Designing a nanobody against a pyridoxamine 5'-phosphate oxidase domain protein

The target is a pyridoxamine 5'-phosphate oxidase N-terminal domain-containing protein from Actinomycetes.

Target sequence: MTTLDRLSAEKYILLTTFRKDGRAVPTPVWSVRDGEALAVWTRADSGKVKRIRRNGDVTVAPCDVRGRPHGAEVPAHATIYGNGDTGRVRDLLKHKYRLLGRLSLLGSRLRRGEGGTVGIRLTLAEGQG

Starting nanobody, numbered sequentially along the chain: QVQLVESGGGLVQPGGSLRLSCAASGFNFGDFIMYWVRQAPGKGPEWLSHMLHLVPPEKYTDSVKGRFTISRDNAKNTLYLQMNSLKPDDTAVYYCVATEITNPDREYWGQGTQVTVSS

The two are predicted to dock like this:
Amino acid sequence: MTTLDRLSAEKYILLTTFRKDGRAVPTPVWSVRDGEALAVWTRADSGKVKRIRRNGDVTVAPCDVRGRPHGAEVPAHATIYGNGDTGRVRDLLKHKYRLLGRLSLLGSRLRRGEGGTVGIRLTLAEGQG
Amino acid sequence: QVQLVESGGGLVQPGGSLRLSCAASGFNFGDFIMYWVRQAPGKGPEWLSHMLHLVPPEKYTDSVKGRFTISRDNAKNTLYLQMNSLKPDDTAVYYCVATEITNPDREYWGQGTQVTVSS
Repeated sequence: MTTLDRLSAEKYILLTTFRKDGRAVPTPVWSVRDGEALAVWTRADSGKVKRIRRNGDVTVAPCDVRGRPHGAEVPAHATIYGNGDTGRVRDLLKHKYRLLGRLSLLGSRLRRGEGGTVGIRLTLAEGQG
Repeated sequence: QVQLVESGGGLVQPGGSLRLSCAASGFNFGDFIMYWVRQAPGKGPEWLSHMLHLVPPEKYTDSVKGRFTISRDNAKNTLYLQMNSLKPDDTAVYYCVATEITNPDREYWGQGTQVTVSS
């Protein structure tokens, strides 16, 4: 089982982004598999998106709903999806969390503002131990 | 009562080494992320590296990468910073910091320990 397989099966991942001064900022997020990557759907005006636009070098770890990690950080590279791919990622997340019985939580967590959301692509680093 | 107490600072020649310690108590480490941060006179804080409670640290700011290593002794609840190949530019007060993962505005800082790298 690959690292991507393990993380894709998680209900939550801890996405750690970095400020210009180097400060690590962990944020629990929902994610879904998108081919050979993980994808996240989030508010476009969030701090994590601002940090990723400047520096796409991030880490991901499996975590619980409170953000408590239960596995090691995995290096990843984050890029911001365009509008079409953002919509596709939103729909992938709705499908995953419908199967998990959590669709209402997805809606309440991300308030609707269609021009105000963005997808993030997370490509895991090679050479995992 | 969250407490963070740094030690191990001092005066060292360029090229030398120091190991800083941060004794931590009073909180559930699963809920927190820990950091080493330094502040040189007249500069803003530089966040050197971090450690999540359950996992070993891997990421460093470019200025110290390859020279500094963060680590943790789980039995002693102590965070370490091994500093090798020290340069005058490493002169700063070094702080151990902890923040809650779900409430990052709740920051806890140690008193700091001075590191001076000078001939």

Every structure and effect on binding described here is a computer prediction, with nothing measured in the lab.

The first variant changes the binder's histidine 50 to tyrosine, lysine 59 to histidine and isoleucine 101 to leucine, and it ranks far worse than the start. Tyr50 keeps the hydrogen bond to target Glu73, and His59 still lies against target Phe18. In the binder's CDR3 loop, Leu101 leaves target Gly67 and Thr102 leaves target Arg66, although Pro104 gains a backbone hydrogen bond to target Arg23. A looser loop may contribute, but no single mutation can be blamed.

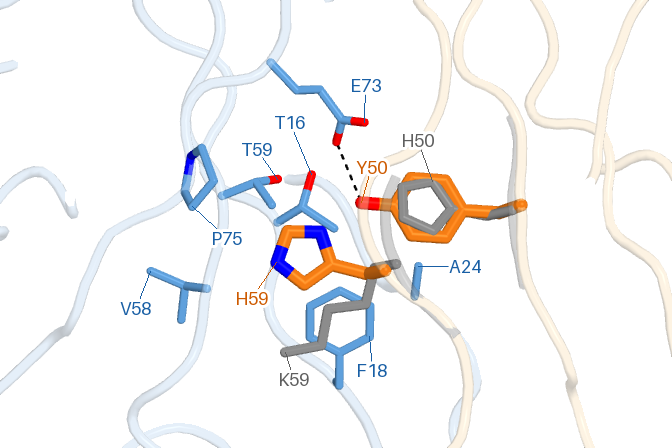
Histidine 50 to tyrosine and lysine 59 to histidine near target Phe18 and Glu73, with old side chains gray, new ones orange and target residues blue. In every panel, a dashed line is a polar contact in that particular model; the description keeps to bonds found in a majority of the models.

Mutating histidine 50 to lysine alone is predicted to be very harmful. His50 nestles against target Phe18 and Ala24 while hydrogen bonding to Glu73, whereas the lysine variant cannot be placed reliably on the target. A positive charge might seem a good match for glutamate, but a flexible chain probably cannot replace the compact ring.

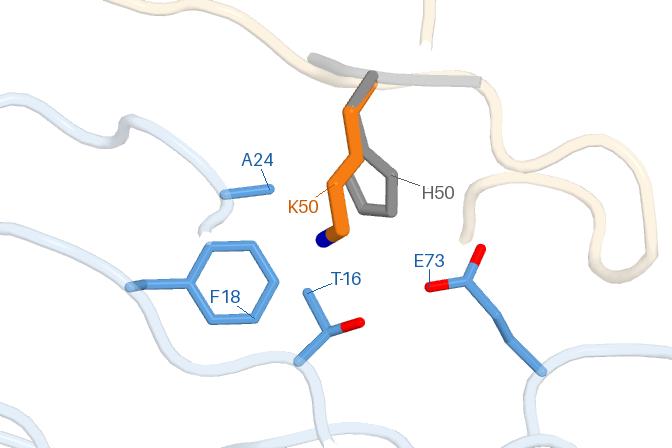
Histidine 50 to lysine, laid onto the earlier design's pose, near target Phe18, Ala24 and Glu73.

Next come glycine 30 to serine, leucine 52 to phenylalanine and glutamate 58 to isoleucine. The variant ranks better, and all three mutations carry forward into the best design so far. In CDR2, Phe52 keeps leucine's contacts with target Leu14 and Glu73 and also reaches Pro26 and Pro69. Glu58 had no stable partner, while Ile58 lies along target Thr59, Glu73, Val74 and Pro75. Ser30, like the glycine, only grazes the target. Broader nonpolar contact is a plausible reason for the gain, though this variant cannot divide the credit.

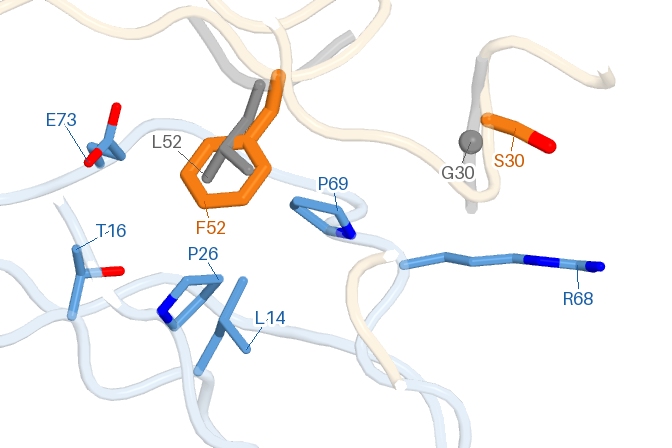
Leucine 52 to phenylalanine and glycine 30 to serine, with target Leu14, Pro26, Arg68 and Pro69.

With phenylalanine 52 to isoleucine, the nanobody is predicted to bind worse than the best design so far. Ile52 still meets target Leu14, Pro26 and Pro69, but both it and binder His50 stop pressing against target Glu73. New hydrogen bonds from binder Ile58 and Lys59 do not make up the difference. The smaller, branched side chain seems unable to span the patch that the ring covers.

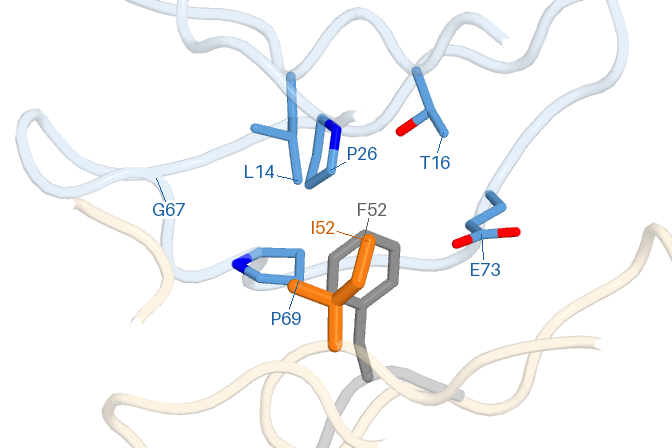
Phenylalanine 52 to isoleucine among target Leu14, Pro26, Pro69 and Glu73.

Returning phenylalanine 52 to leucine also ranks worse. Leu52 holds on to target Leu14, Pro69 and Glu73 but loses Pro26. Because binder Ser30 and Ile58 stay in place, this reversal isolates the phenylalanine and shows that it contributes to the predicted binding. Being hydrophobic is apparently not enough here.

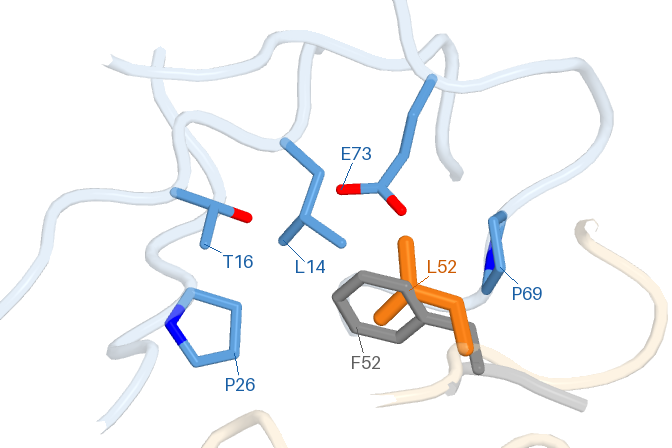
Phenylalanine 52 to leucine beside target Leu14, Pro26, Pro69 and Glu73.

Combining phenylalanine 52 to isoleucine, valine 55 to serine and threonine 102 to arginine is predicted to be very harmful. Ile52 now touches only target Glu73, and Ser55 keeps target Ala72 but gives up valine's contact with Pro69. Arg102 rests against target Arg66, as the threonine did, but brings like charges together. Both the thinner packing and repulsion could play a part.

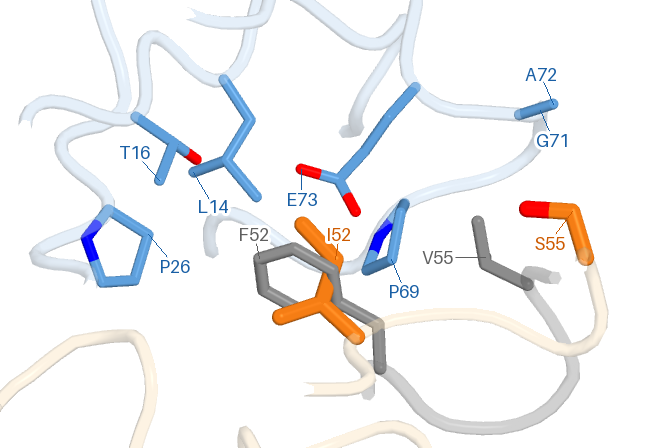
Phenylalanine 52 to isoleucine and valine 55 to serine, with target Pro69, Ala72 and Glu73.

Another variant takes phenylalanine 52 to isoleucine, threonine 102 to arginine and glutamate 107 to leucine, and ranks far worse. Leu107 can lean on target Arg23, but without a charge it cannot keep glutamate's salt bridge. Ile52 loses target Glu73, and Arg102 hardly reaches target Arg66. The backbone hydrogen bond between binder Trp47 and target Asp21 also disappears, so the losses extend beyond the mutated sites.

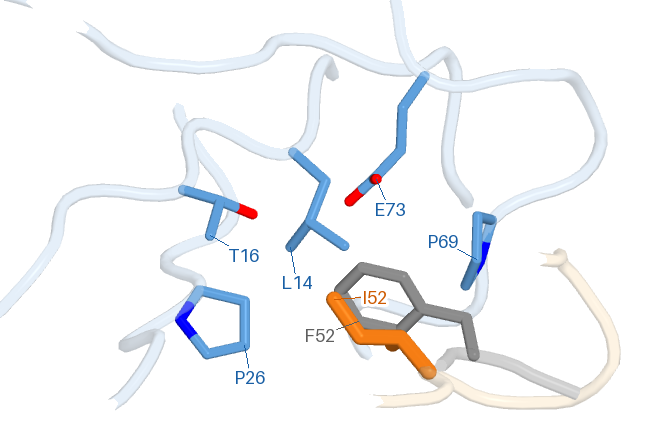
Phenylalanine 52 to isoleucine, shown with target Leu14, Thr16, Pro26, Pro69 and Glu73.

Changing threonine 99 to alanine is predicted to be helpful, and this variant becomes the best design so far. Either side chain at this CDR3 position merely brushes target Arg23, so direct contacts do not explain the gain. Nearby, binder Ile101 picks up a contact with target Pro26, which suggests that the smaller residue may let the loop settle differently.

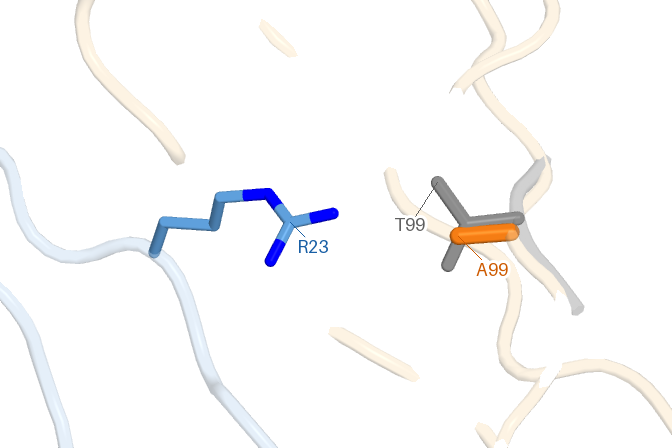
Threonine 99 to alanine near target Arg23.

On that new background, phenylalanine 32 to tyrosine, phenylalanine 52 to leucine and isoleucine 58 to threonine together rank worse. Binder position 32 has no lasting contact with the target in either form. Leu52 loses target Pro26 and Pro69, while Thr58 keeps target Glu73 but loses Thr59 and Pro75. Leucine at 52 is already unfavorable by itself, making it a likely contributor.

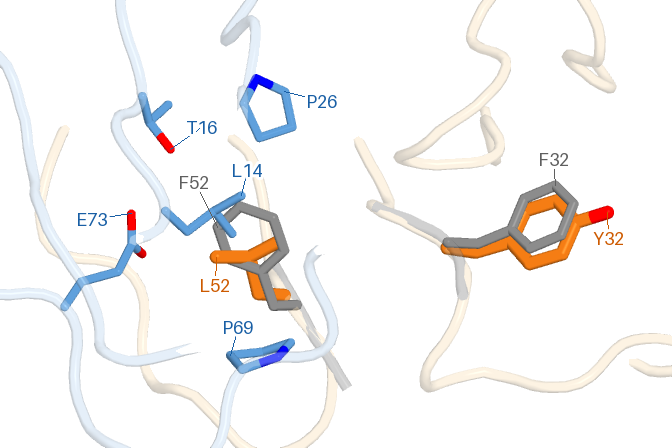
Phenylalanine 52 to leucine and phenylalanine 32 to tyrosine, with target Leu14, Pro26 and Pro69.

Aspartate 31 to glutamate is predicted to be harmless, ranking about the same, and is not kept. In CDR1, Asp31 forms salt bridges with target Arg66 and Arg68. The longer Glu31 preserves them and adds some packing against Arg68. These flexible arginines sit in a target loop and can probably accommodate an acid of either length.

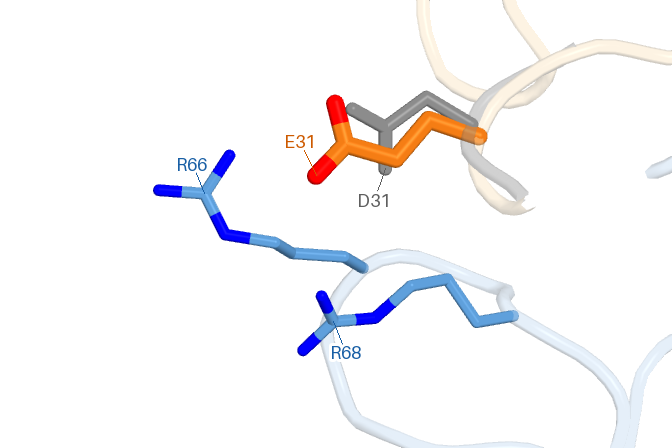
Aspartate 31 to glutamate beside target Arg66 and Arg68.

A variant with serine 30 to glycine, phenylalanine 52 to methionine and valine 55 to glycine is predicted to bind worse. Met52 misses target Pro26, and Gly55, lacking a side chain, loses target Pro69 and only skims Ala72. Binder position 30 stays at the fringe. Binder His53 and Leu54 find new contacts along the target loop from Pro69 to Gly71, but these apparently cannot replace what is lost.

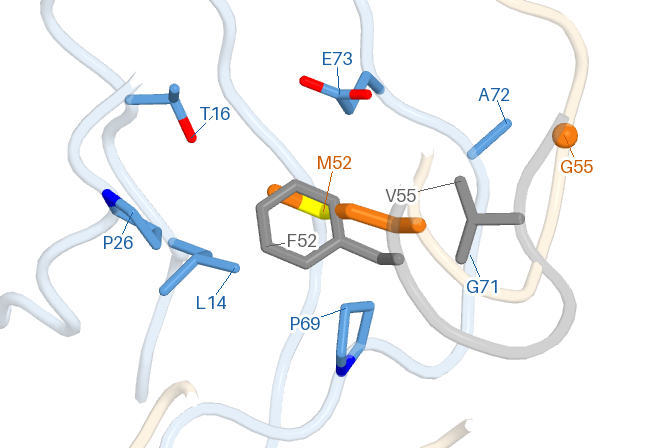
Phenylalanine 52 to methionine and valine 55 to glycine near target Pro26, Pro69 and Ala72.

Mutating phenylalanine 52 to isoleucine, valine 55 to serine and arginine 106 to lysine gives a design that ranks far worse. Ile52 lets go of target Pro26, Ser55 of target Pro69, and binder Lys59 of target Thr59. Neither residue at binder position 106 engages the target consistently. Suspicion therefore falls on the CDR2 pair, which also fares badly in the earlier variant containing both.

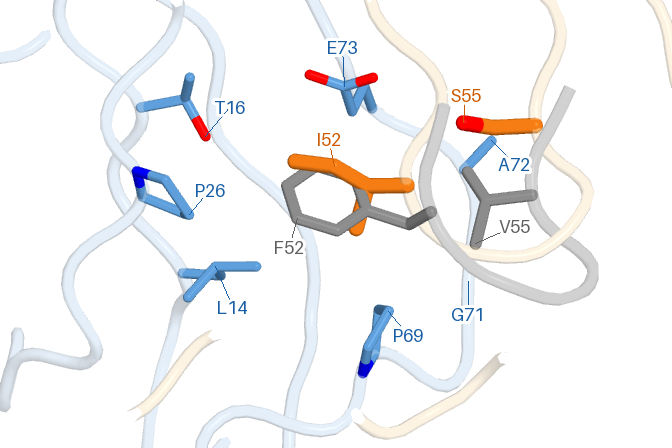
Phenylalanine 52 to isoleucine and valine 55 to serine beside target Leu14, Pro26, Pro69 and Ala72.

Tyrosine 35 to leucine, threonine 102 to glycine and proline 104 to phenylalanine are together predicted to be very harmful. In the best design so far, Tyr35 lies against target Arg23 and Ala24 and hydrogen bonds to the Ala24 backbone. Binder Thr102 touches target Arg66, and the backbone of binder Pro104 bonds to target Arg23. The variant's placement is too uncertain to read new contacts from. Leucine has no hydroxyl to make tyrosine's bond, but the other mutations could equally have reshaped CDR3.

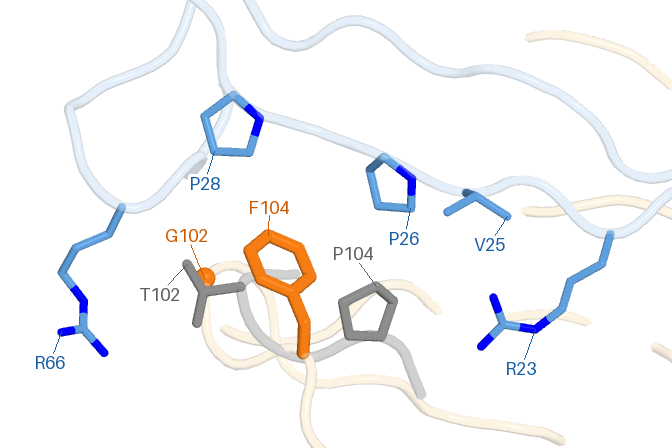
Proline 104 to phenylalanine and threonine 102 to glycine, laid onto the earlier design's pose, near target Arg23, Pro26 and Arg66.

Within CDR2, phenylalanine 52 to glutamate, isoleucine 58 to tyrosine and lysine 59 to aspartate rank far worse as a set. No dependable arrangement of the complex emerges. The original residues cover a largely nonpolar stretch of the target that includes Leu14, Phe18, Pro26 and Pro75. Burying new acids there, close to target Glu73, would probably be costly, and the bulkier tyrosine's part is unknown.

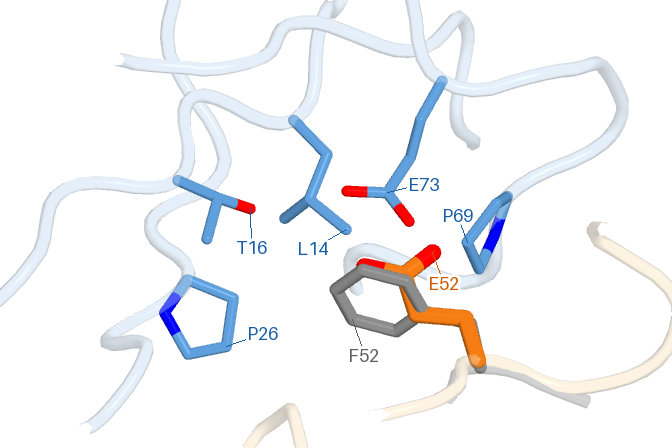
Phenylalanine 52 to glutamate, laid onto the earlier design's pose, among target Leu14, Pro26 and Glu73.

The next variant carries aspartate 31 to tryptophan, isoleucine 33 to glutamine and phenylalanine 52 to valine, and is predicted to bind far worse. Trp31 rests on target Arg66 but forfeits the salt bridges. Gln33 still meets target Pro26, now with a polar side chain, and the short Val52 has no stable contact at all. Charge pairing and nonpolar packing suffer together, so the cause may be shared.

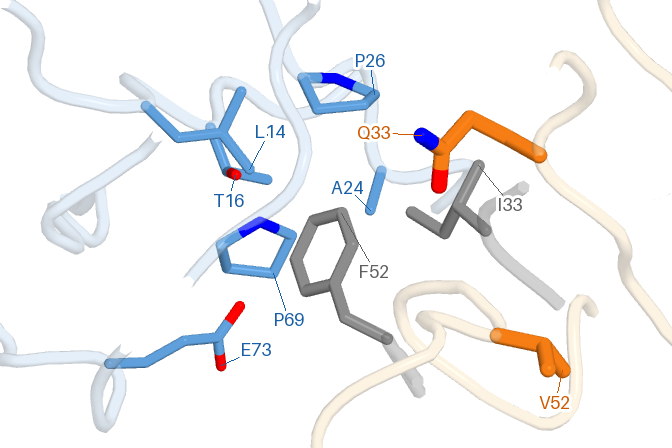
Phenylalanine 52 to valine and isoleucine 33 to glutamine, with target Leu14, Ala24 and Pro26.

On its own, phenylalanine 52 to proline ranks far worse. The prediction no longer settles on a trustworthy way for the proteins to meet. Proline is probably too short to cover target Leu14, Pro26, Pro69 and Glu73 as phenylalanine does, and its constrained backbone may also distort CDR2.

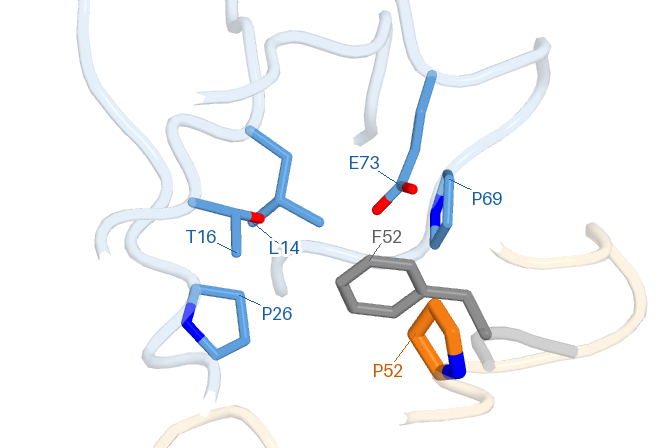
Phenylalanine 52 to proline near target Leu14, Pro26, Pro69 and Glu73.

Shortening glutamate 107 to aspartate leaves the ranking about the same, so Glu107 stays. Asp107 no longer lies along target Arg23 but retains the salt bridge to it. As at binder position 31, the charge seems to matter more than the length of the side chain.

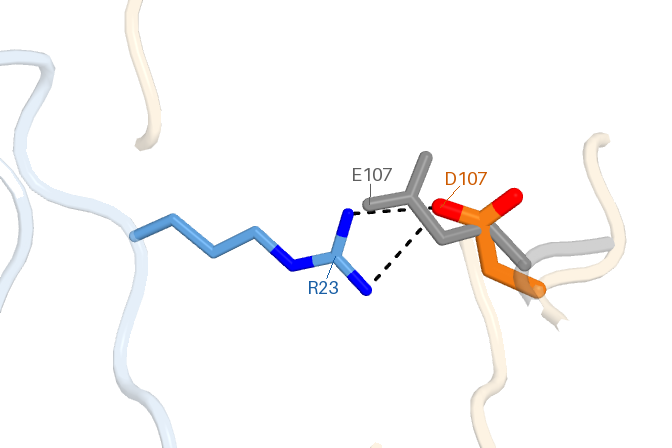
Glutamate 107 to aspartate beside target Arg23.

Isoleucine 58 to threonine alone is predicted to be harmless, with no clear gain, and Ile58 is retained. Thr58 gives up target Thr59 and Pro75 but adds a hydrogen bond to Glu73, which may be an even trade. This suggests that the earlier variant combining Thr58 with Tyr32 and Leu52 suffers mainly from its other mutations.

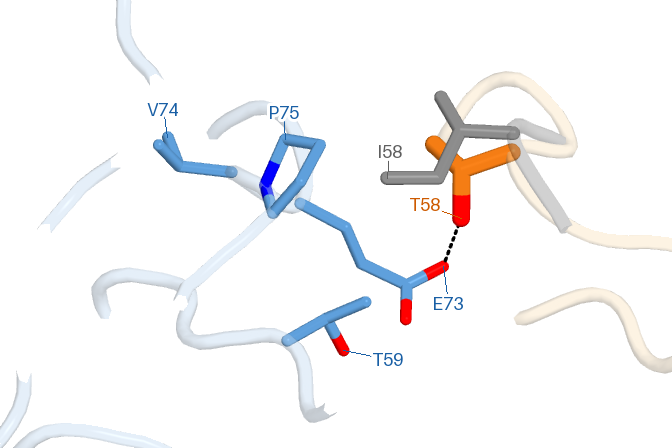
Isoleucine 58 to threonine near target Thr59, Glu73, Val74 and Pro75.

The best design overall carries glycine 30 to serine, leucine 52 to phenylalanine, glutamate 58 to isoleucine and threonine 99 to alanine. It ranks far better than the start, and its interface is predicted with confidence.

Final sequence: QVQLVESGGGLVQPGGSLRLSCAASGFNFSDFIMYWVRQAPGKGPEWLSHMFHLVPPIKYTDSVKGRFTISRDNAKNTLYLQMNSLKPDDTAVYYCVAAEITNPDREYWGQGTQVTVSS

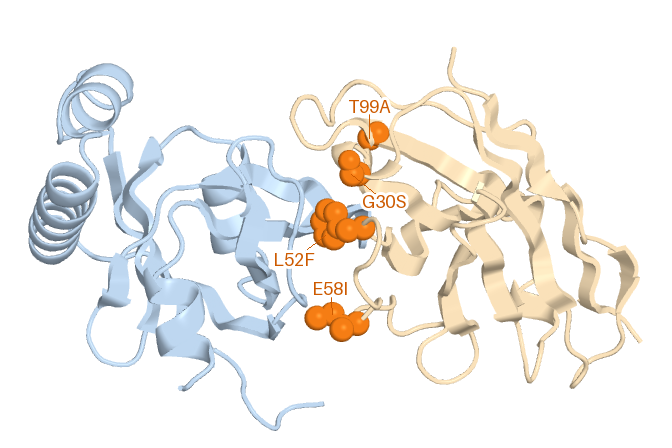
The whole final complex, with the target pale blue, the binder pale orange and side chains that differ from the start as orange spheres.

The predictions favor a binder whose CDR2 covers the target's nonpolar surface closely. The clearest preference is for phenylalanine at binder position 52, spanning target Leu14, Pro26, Pro69 and Glu73. Leucine, isoleucine and especially proline each rank worse there. Binder His50 supplies a compact ring against target Phe18 and a hydrogen bond to Glu73, and lysine is a poor substitute. Position 58 accepts isoleucine or threonine, while the case for valine at 55 rests only on combined mutations. In CDR3, alanine is favored over threonine at 99, perhaps for indirect reasons.

Around this center, binder Tyr35 and Trp47 hold the target stretch from Asp21 to Ala24 through packing and hydrogen bonds, and binder Ile33 and Ile101 cover target Pro26, though none of these is tested alone. Binder position 31 pairs with target Arg66 and Arg68, and position 107 with target Arg23, and either aspartate or glutamate serves. On the less direct evidence of combined mutations, the predictions favor keeping those acids and Tyr35, and avoiding new acids near target Glu73 or an arginine facing target Arg66.